The surface that this nanobody covers is mostly helical, with nonpolar side chains lying beside polar ones. It belongs to the PBS-linker domain of the phycoerythrin-associated 27.9 kDa phycobilisome rod linker polypeptide of Microchaete diplosiphon. Nothing here is measured: every structure and outcome is computed.

Target: ASQTILELWPSSSLEEVQTIIRAVYKQVLGNPHVMESERLVTAESQLCDRSITVREFVRSVAKSDFYRNRYFQSCAPYRFVELNFLHLLGRAPQDQREVSEHIVRTVAEGYDAEIDSYIDSSEYEAAFGENVVPYYRGRSSEANSKQVGFNRIFALDRGPAQIDS

Starting nanobody: EVQLVESGGGLVKPGGSLRLSCAASGFTFSDALMAWFRQAPGKEREFVSAIDIMDILFYADSVKGRFTISRDNAKNSLYLQMNSLRAEDTAVYYCAALMRIVVSPNPVYWGQGTLVTVSS

Co-folded model of the target and the binder:
């Protein structure tokens, strides 16, 4: 089985860029129904012009007032971190140490640093680079029984691109 | 009502030791990530150390190897053993708590602080 991976190219048509924009909103906001007030019109225009990359568009979405209000202020801190892994790295946290490290970062360095720690990570670079839309990566063949159980809990949130409130 | 009360600060010479305590009440202590922060005069509050709900320990690079965080869930108390103290460790030290399940715009609770002065 395969998953269609979306990537922005210099030659991408306007229609292809719009498809990328919708895919980023779906993956990062976890909601297939993006309200007009939730759209980042300036960042969308910059992506269309290629003056920012998909990676920078993802950063803008994750730093938006909507993302902050829905996931930072309206979720328990541990749930916020779990959702950040899903939205920004396409996977569940692997263990408690990963979760707690990000909890500490949130308290010590703040919201923007917490978001940046995913997007600026070597894992993000290796998986998505500058212009691949983040996607669910939970089909790793190296999963163990503990990790498989942990990943299954997150998968009940209706997949990598859709998170209920 | 959540309360965090720090104690154990004072004046100490460089190379000396102090042990800070934080007495906690008003929440399930074992269900919180507990941390120490400090604020030196004229500087931003900075992270020192944390202990999570699974007793995984975190330290700022500046204190690693010199400070030891611990807690006693039976006494609802958090500790910071500070050894090999330096002048740059001079600060007000704050106890902080973050509950695992609390949904709040301000999810971190702070104590009032205890002053540590390291000088000859």
């Amino acid at each position: 089985a395969s998953q269609t991976i979306l990537e922005l190219w210099p030659s991408s048509s306007l229609e292809e860029v719009q498809t990328i924009i919708r895919a980023v909103y779906k993956q990062v906001l976890g909601n297939p129904h993006v309200m007009e007030s939730e759209r980042l019109v300036t960042a969308e225009s910059q992506l269309c012009d290629r003056s920012i990359t998909v990676r920078e568009f993802v950063r803008s979405v994750a730093k938006s007032d909507f993302y902050r209000n829905r996931y930072f202020q309206s979720c328990a801190p541990y749930r916020f971190v779990e959702l950040n892994f899903l939205h920004l790295l396409g996977r569940a946290p692997q263990d408690q140490r990963e979760v707690s490290e990000h909890i500490v970062r949130t308290v010590a360095e703040g919201y923007d640093a917490e978001i940046d720690s995913y997007i600026d990570s070597s894992e993000y670079e290796a998986a998505f680079g500058e212009n691949v839309v983040p996607y669910y990566r939970g089909r790793s063949s190296e999963a163990n029984s503990k990790q498989v159980g942990f990943n299954r809990i997150f998968a009940l949130d209706r997949g990598p691109a859709q998170i209920d409130s | 009502e959540v309360q965090l009360v720090e104690s154990g600060g004072g004046l100490v010479k460089p190379g000396g030791s102090l042990r800070l305590s934080c007495a906690a009440s008003g929440f399930t202590f074992s269900d919180a990530l507990m941390a120490w922060f400090r604020q030196a005069p004229g500087k931003e509050r900075e992270f020192v150390s944390a202990i999570d709900i699974m007793d995984i320990l975190f330290y700022a690079d500046s204190v690693k190897g010199r400070f030891t965080i611990s807690r006693d869930n039976a006494k609802n108390s958090l500790y910071l053993q500070m050894n090999s103290l330096r002048a740059e460790d001079t600060a007000v030290y704050y106890c902080a708590a973050l509950m695992r399940i609390v949904v709040s715009p301000n999810p971190v609770y702070w104590g009032q602080g205890t002053l540590v002065t390291v000088s000859s």

Numbering runs sequentially along each chain, following no antibody scheme. At the start, the binder's CDR2 lies along target Q96, R97, S100, E101 and V104, and its CDR3 meets target S74 to Y78, I103 and V107. Binder L33 in CDR1 and the framework's F37 and F47 cover target I103, V104, V107 and A108. Each step mutates the running best, initially this design, and only improvements carry forward.

Versus the running best, the I101→F variant is probably an equally good binder. The CDR3 isoleucine only grazes target A76, and the ring does little more, brushing target A76 and R158. The added bulk seems to find little to rest on.

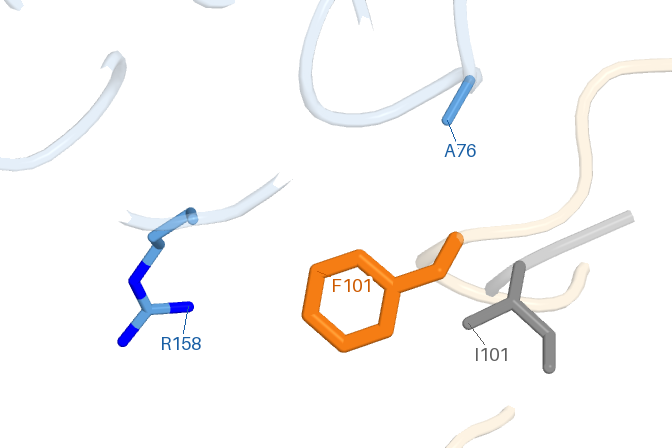
I101→F near target A76 and R158, with the old side chain gray, the new one orange and target residues blue. Throughout, dashed lines are the polar contacts of just the one model drawn; the text follows the consensus of the predictions, so the two can differ.

The likely effect of L33→M is that binding gets neither stronger nor weaker. The flexible methionine keeps CDR1 on target I103 and V104 and adds S100. Binder F47 leaves target A108 and binder F58 leaves target V104, perhaps offsetting the gain.

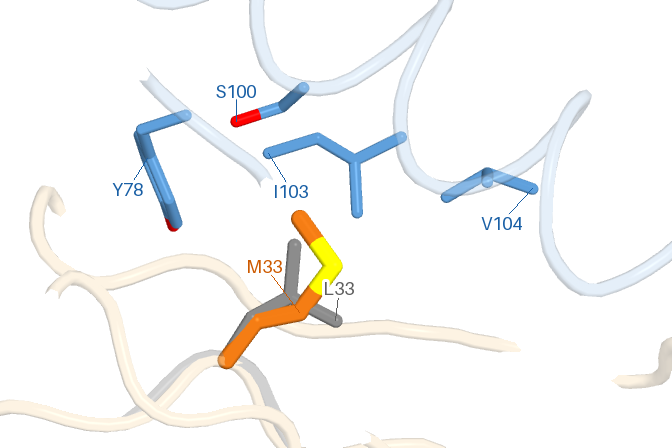
L33→M with target Y78, S100, I103 and V104, the old binder laid onto the new pose.

For the V102→G variant, we'd expect binding on par with the running best's. This CDR3 valine merely skims target A76 and P77, so removing its side chain presumably sacrifices little buried surface.

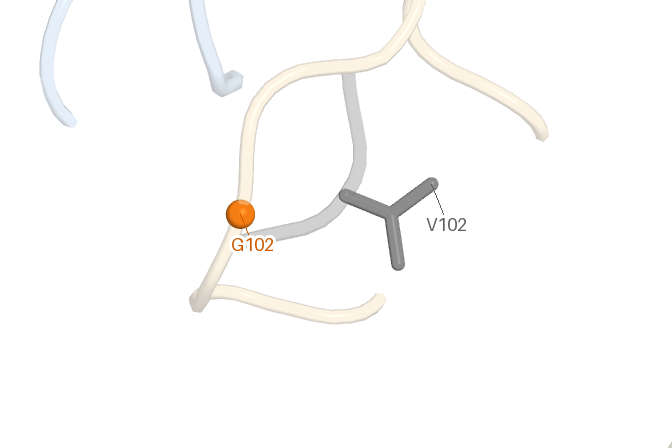
V102→G, with no target residue close enough to draw.

Due to A50→W + M54→E, the predicted interaction is severely undermined. In CDR2, glutamate meets target Q96 as methionine does. Where alanine hardly reaches target V104, tryptophan presses on it and on S100, while binder F58 loses target S100 and E101. The indole may crowd out F58, though it is not tested alone.

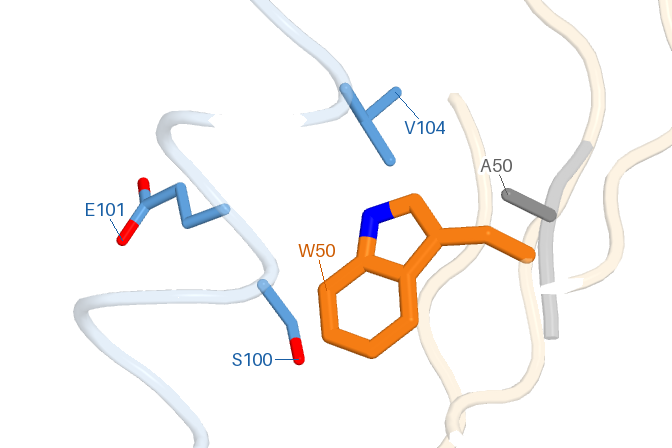
A50→W beside target S100, E101 and V104.

Against the running best, the S104→L variant ties on predicted affinity. Either side chain at this CDR3 position makes only glancing contact with target Q73, so leucine's nonpolar surface apparently goes unused.

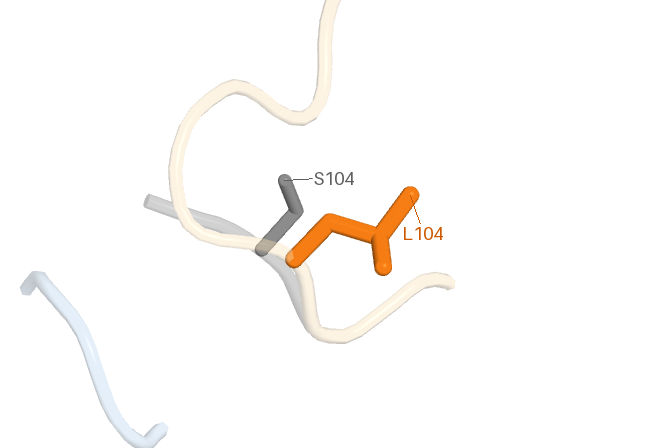
S104→L, with no target residue within drawing range.

The I53→Y + M54→Y + L98→W variant is probably a weaker binder than the running best. Binder Y54 stays on target Q96, but Y53 loosens the isoleucine's hold on target Y78. In CDR3, tryptophan trades leucine's place against target P77 and I103 for V107. The ring may be too large for that niche, although the mutations' effects cannot be separated.

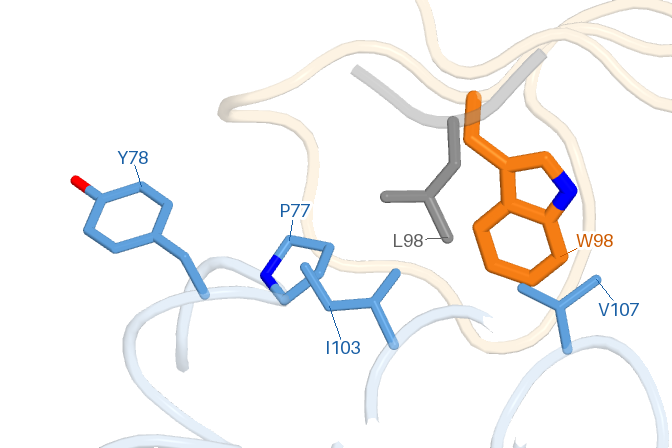
L98→W with target P77, Y78, I103 and V107.

The likely effect of P107→I is that binding gets weaker. The CDR3 proline just brushes target P77, whereas isoleucine settles against target F72. That apparent gain does not explain the result, though binder F58 also slips off target V104.

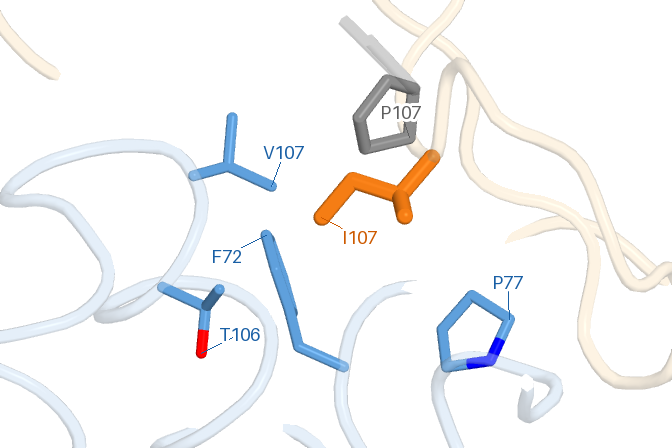
P107→I among target F72, P77, T106 and V107.

For V103→I + P107→L + V108→G, all in CDR3, we'd expect binding weaker than the running best's. Binder I103 keeps target S74 and C75 but loses A76. Glycine gives up the valine's contact with target V107, which binder L107 now meets. The missing side chain or a looser backbone may contribute.

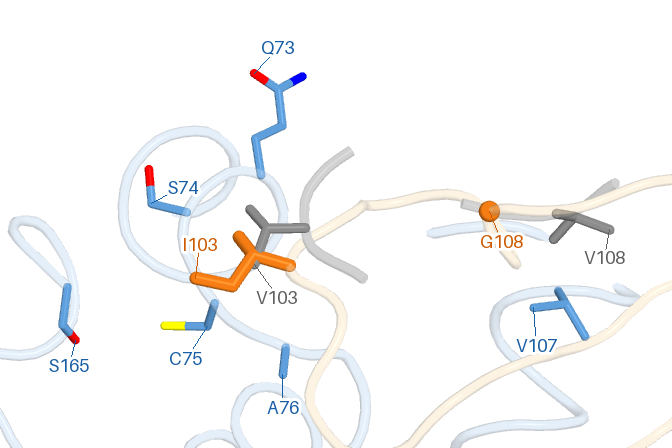
V103→I and V108→G with target Q73 to A76, V107 and S165.

Due to L33→I + F58→N, the modelled interaction is badly undermined. Beforehand, binder L33 rests on target I103 and V104, and binder F58 spans target S100, E101 and V104. The variant cannot be placed reliably, so its contacts are unknown. Replacing a broad ring with a small amide plausibly uncovers the helix, but the isoleucine may share the blame.

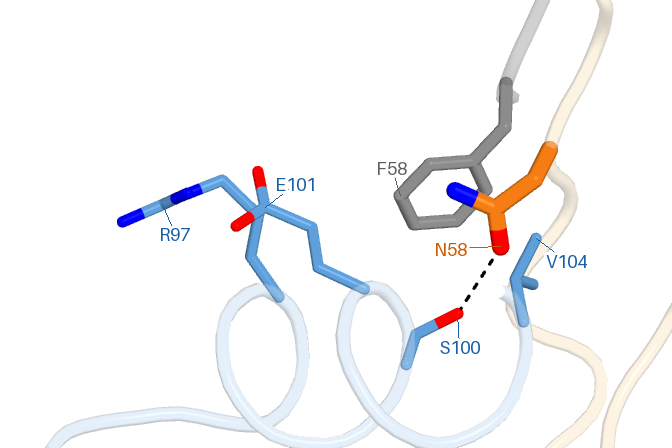
F58→N with target R97, S100, E101 and V104.

Against the running best, I53→Y + R100→V + V108→F ties on computed affinity. Binder position 53 leaves target Y78 to hydrogen-bond with target Q96, and binder F108 stays on target V107. Where arginine leans on target Y78, valine forms a backbone-to-backbone hydrogen bond with it and contacts target I103. Why these additions bring no net gain is unclear.

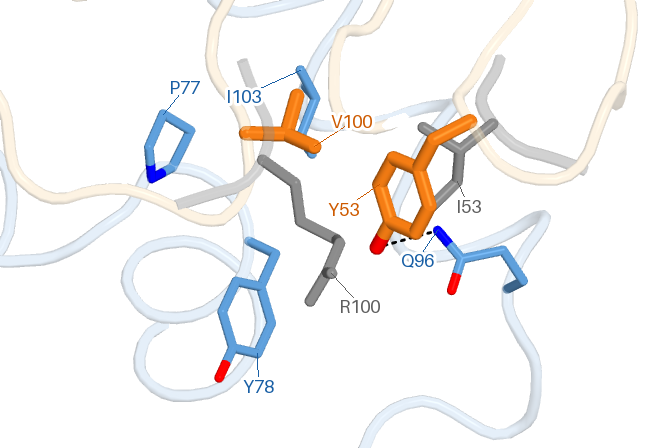
R100→V and I53→Y with target P77, Y78, Q96 and I103.

Versus the running best, the R100→L variant is probably the stronger binder, and it carries forward. Arginine's contact with target Y78 gives way to a hydrogen bond between the backbones, and leucine lies against target I103. An uncharged side chain seems to suit this nonpolar spot. Valine makes the same contacts in a tie, so either leucine's reach matters or valine's companion mutations mask a benefit.

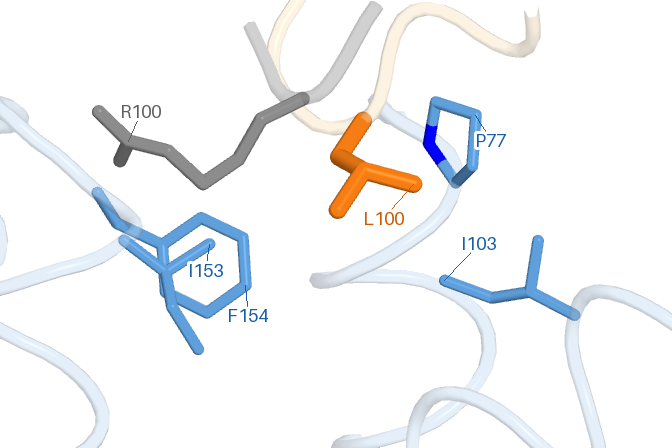
R100→L with target P77, I103, I153 and F154, the old binder laid onto the new pose.

The likely effect of D52→Y + I53→F + I56→Y is that binding gets much weaker. Binder Y52 still touches target S100 but lacks the aspartate's hydrogen bond. Binder position 53 shifts from target I153 to R152, while position 56 remains on target Q96 and R97. The lost bond and crowding by rings in CDR2 are both plausible causes.

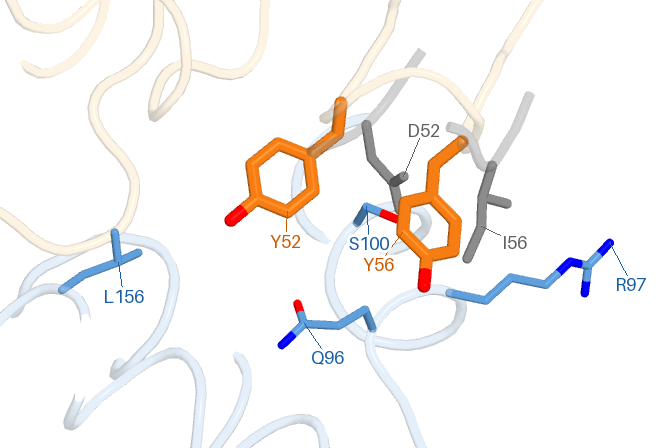
I56→Y and D52→Y with target Q96, R97, S100 and L156.

For M54→E + I101→F + P107→L, we'd expect binding stronger than the running best's, and all three are kept. Binder E54 stays on target Q96, binder position 101 moves from target L156 to Y78, and binder L107 adds target F72 to proline's contact with P77. Covering these aromatic residues may help. No single mutation earns the credit, and I101→F alone ties in the starting design.

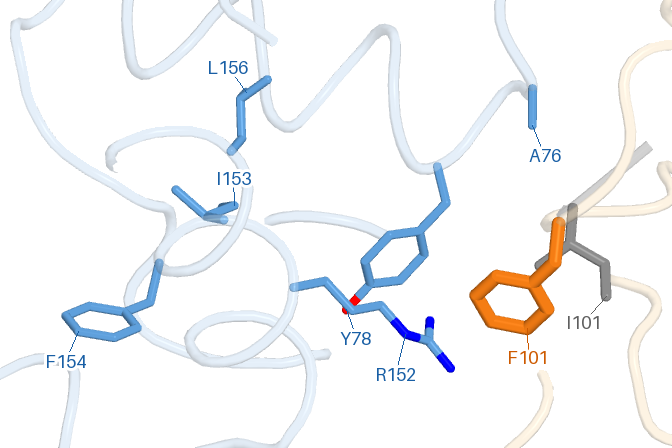
I101→F with target A76, Y78, R152, I153, F154 and L156.

Due to F58→Y + V102→G, the interaction is predicted to suffer. Tyrosine hydrogen-bonds to target S100 and reaches R97, but loses the phenylalanine's contact with target V104. Binder position 102 remains peripheral. Since V102→G alone is neutral in the starting design, suspicion falls on the hydroxyl, which may draw the ring off nonpolar surface.

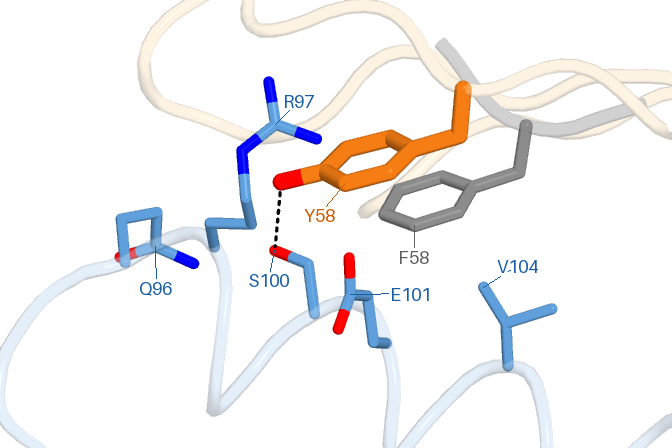
F58→Y beside target Q96, R97, S100, E101 and V104.

Against the running best, L57→T + M99→P ties on expected affinity. Threonine in CDR2 grazes target R97, where leucine has no lasting contact, and proline in CDR3 skims target P77 as methionine does. Both positions appear marginal to the interface.

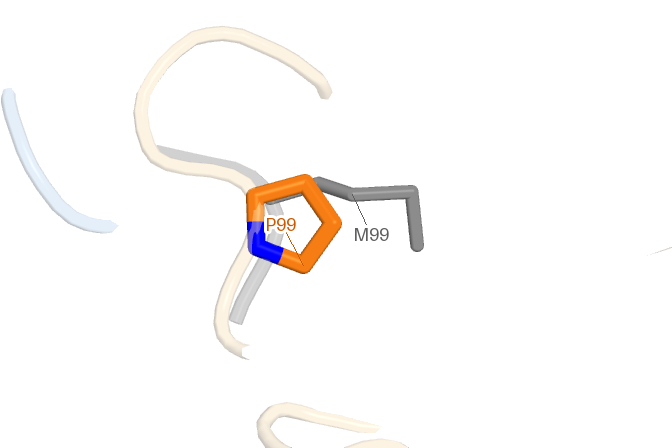
M99→P, with no target residue near enough to show.

The I56→Q + F101→D variant is probably a weaker binder than the running best. Glutamine retains target R97 but lets go of Q96, and aspartate scarcely reaches target Y78, where the ring rests. Both mutations replace nonpolar contact surface with polar groups, and either could account for the decline.

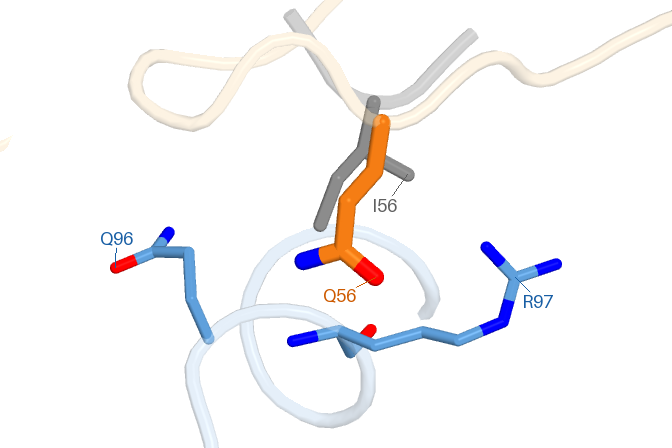
I56→Q beside target Q96 and R97.

The likely effect of E54→Y is that binding stays much the same, so glutamate remains. Both side chains lie against target Q96, suggesting that this CDR2 contact does not depend on a negative charge.

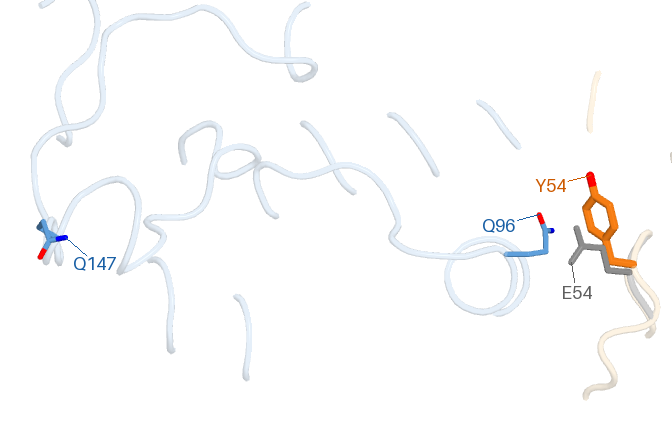
E54→Y with target Q96 and Q147.

For D55→G + V108→L, we'd expect binding slightly stronger than the running best's, and the pair is kept. Binder position 55 stays clear of the target, and leucine replaces valine against target V107. Binder L98 shifts from target V107 to P77 and I103. Snugger CDR3 packing or a freer CDR2 backbone could explain the small gain.

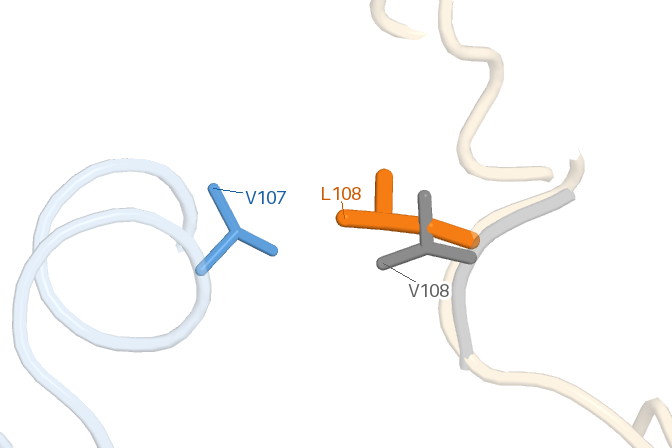
V108→L against target V107.

The best design overall carries M54→E + D55→G + R100→L + I101→F + P107→L + V108→L. Its interface is modelled with confidence, and it is predicted to bind far better than the start.

Final nanobody: EVQLVESGGGLVKPGGSLRLSCAASGFTFSDALMAWFRQAPGKEREFVSAIDIEGILFYADSVKGRFTISRDNAKNSLYLQMNSLRAEDTAVYYCAALMLFVVSPNLLYWGQGTLVTVSS

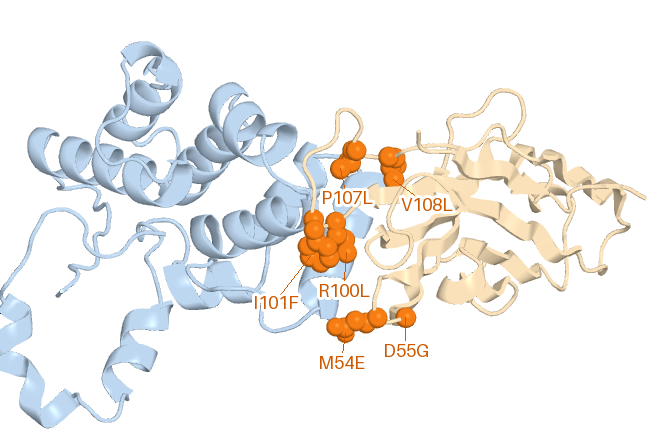
The final complex, with the target pale blue, the binder pale orange and side chains that differ from the start as orange spheres.

Against this target, the predictions favor a nonpolar CDR3. The clearest case is binder L100, with its side chain on target I103 and its backbone bonded to target Y78. Supported only in combination are binder F101 on target Y78, and binder leucines 98, 107 and 108 across target F72, P77, I103 and V107. Alongside, the favored designs keep binder D52 hydrogen-bonded to target S100 and binder F58 over target S100, E101 and V104. Framework F37 and F47 complete the nonpolar cover, though neither is varied.

Binder positions 54, 57, 99, 102 and 104 appear tolerant of the substitutions tried. The predictions disfavor isoleucine at binder position 107 and, on the less certain evidence of combined mutations, large rings at 50, 52 and 98, polar replacements at 56, 58 and 101, and glycine at 108.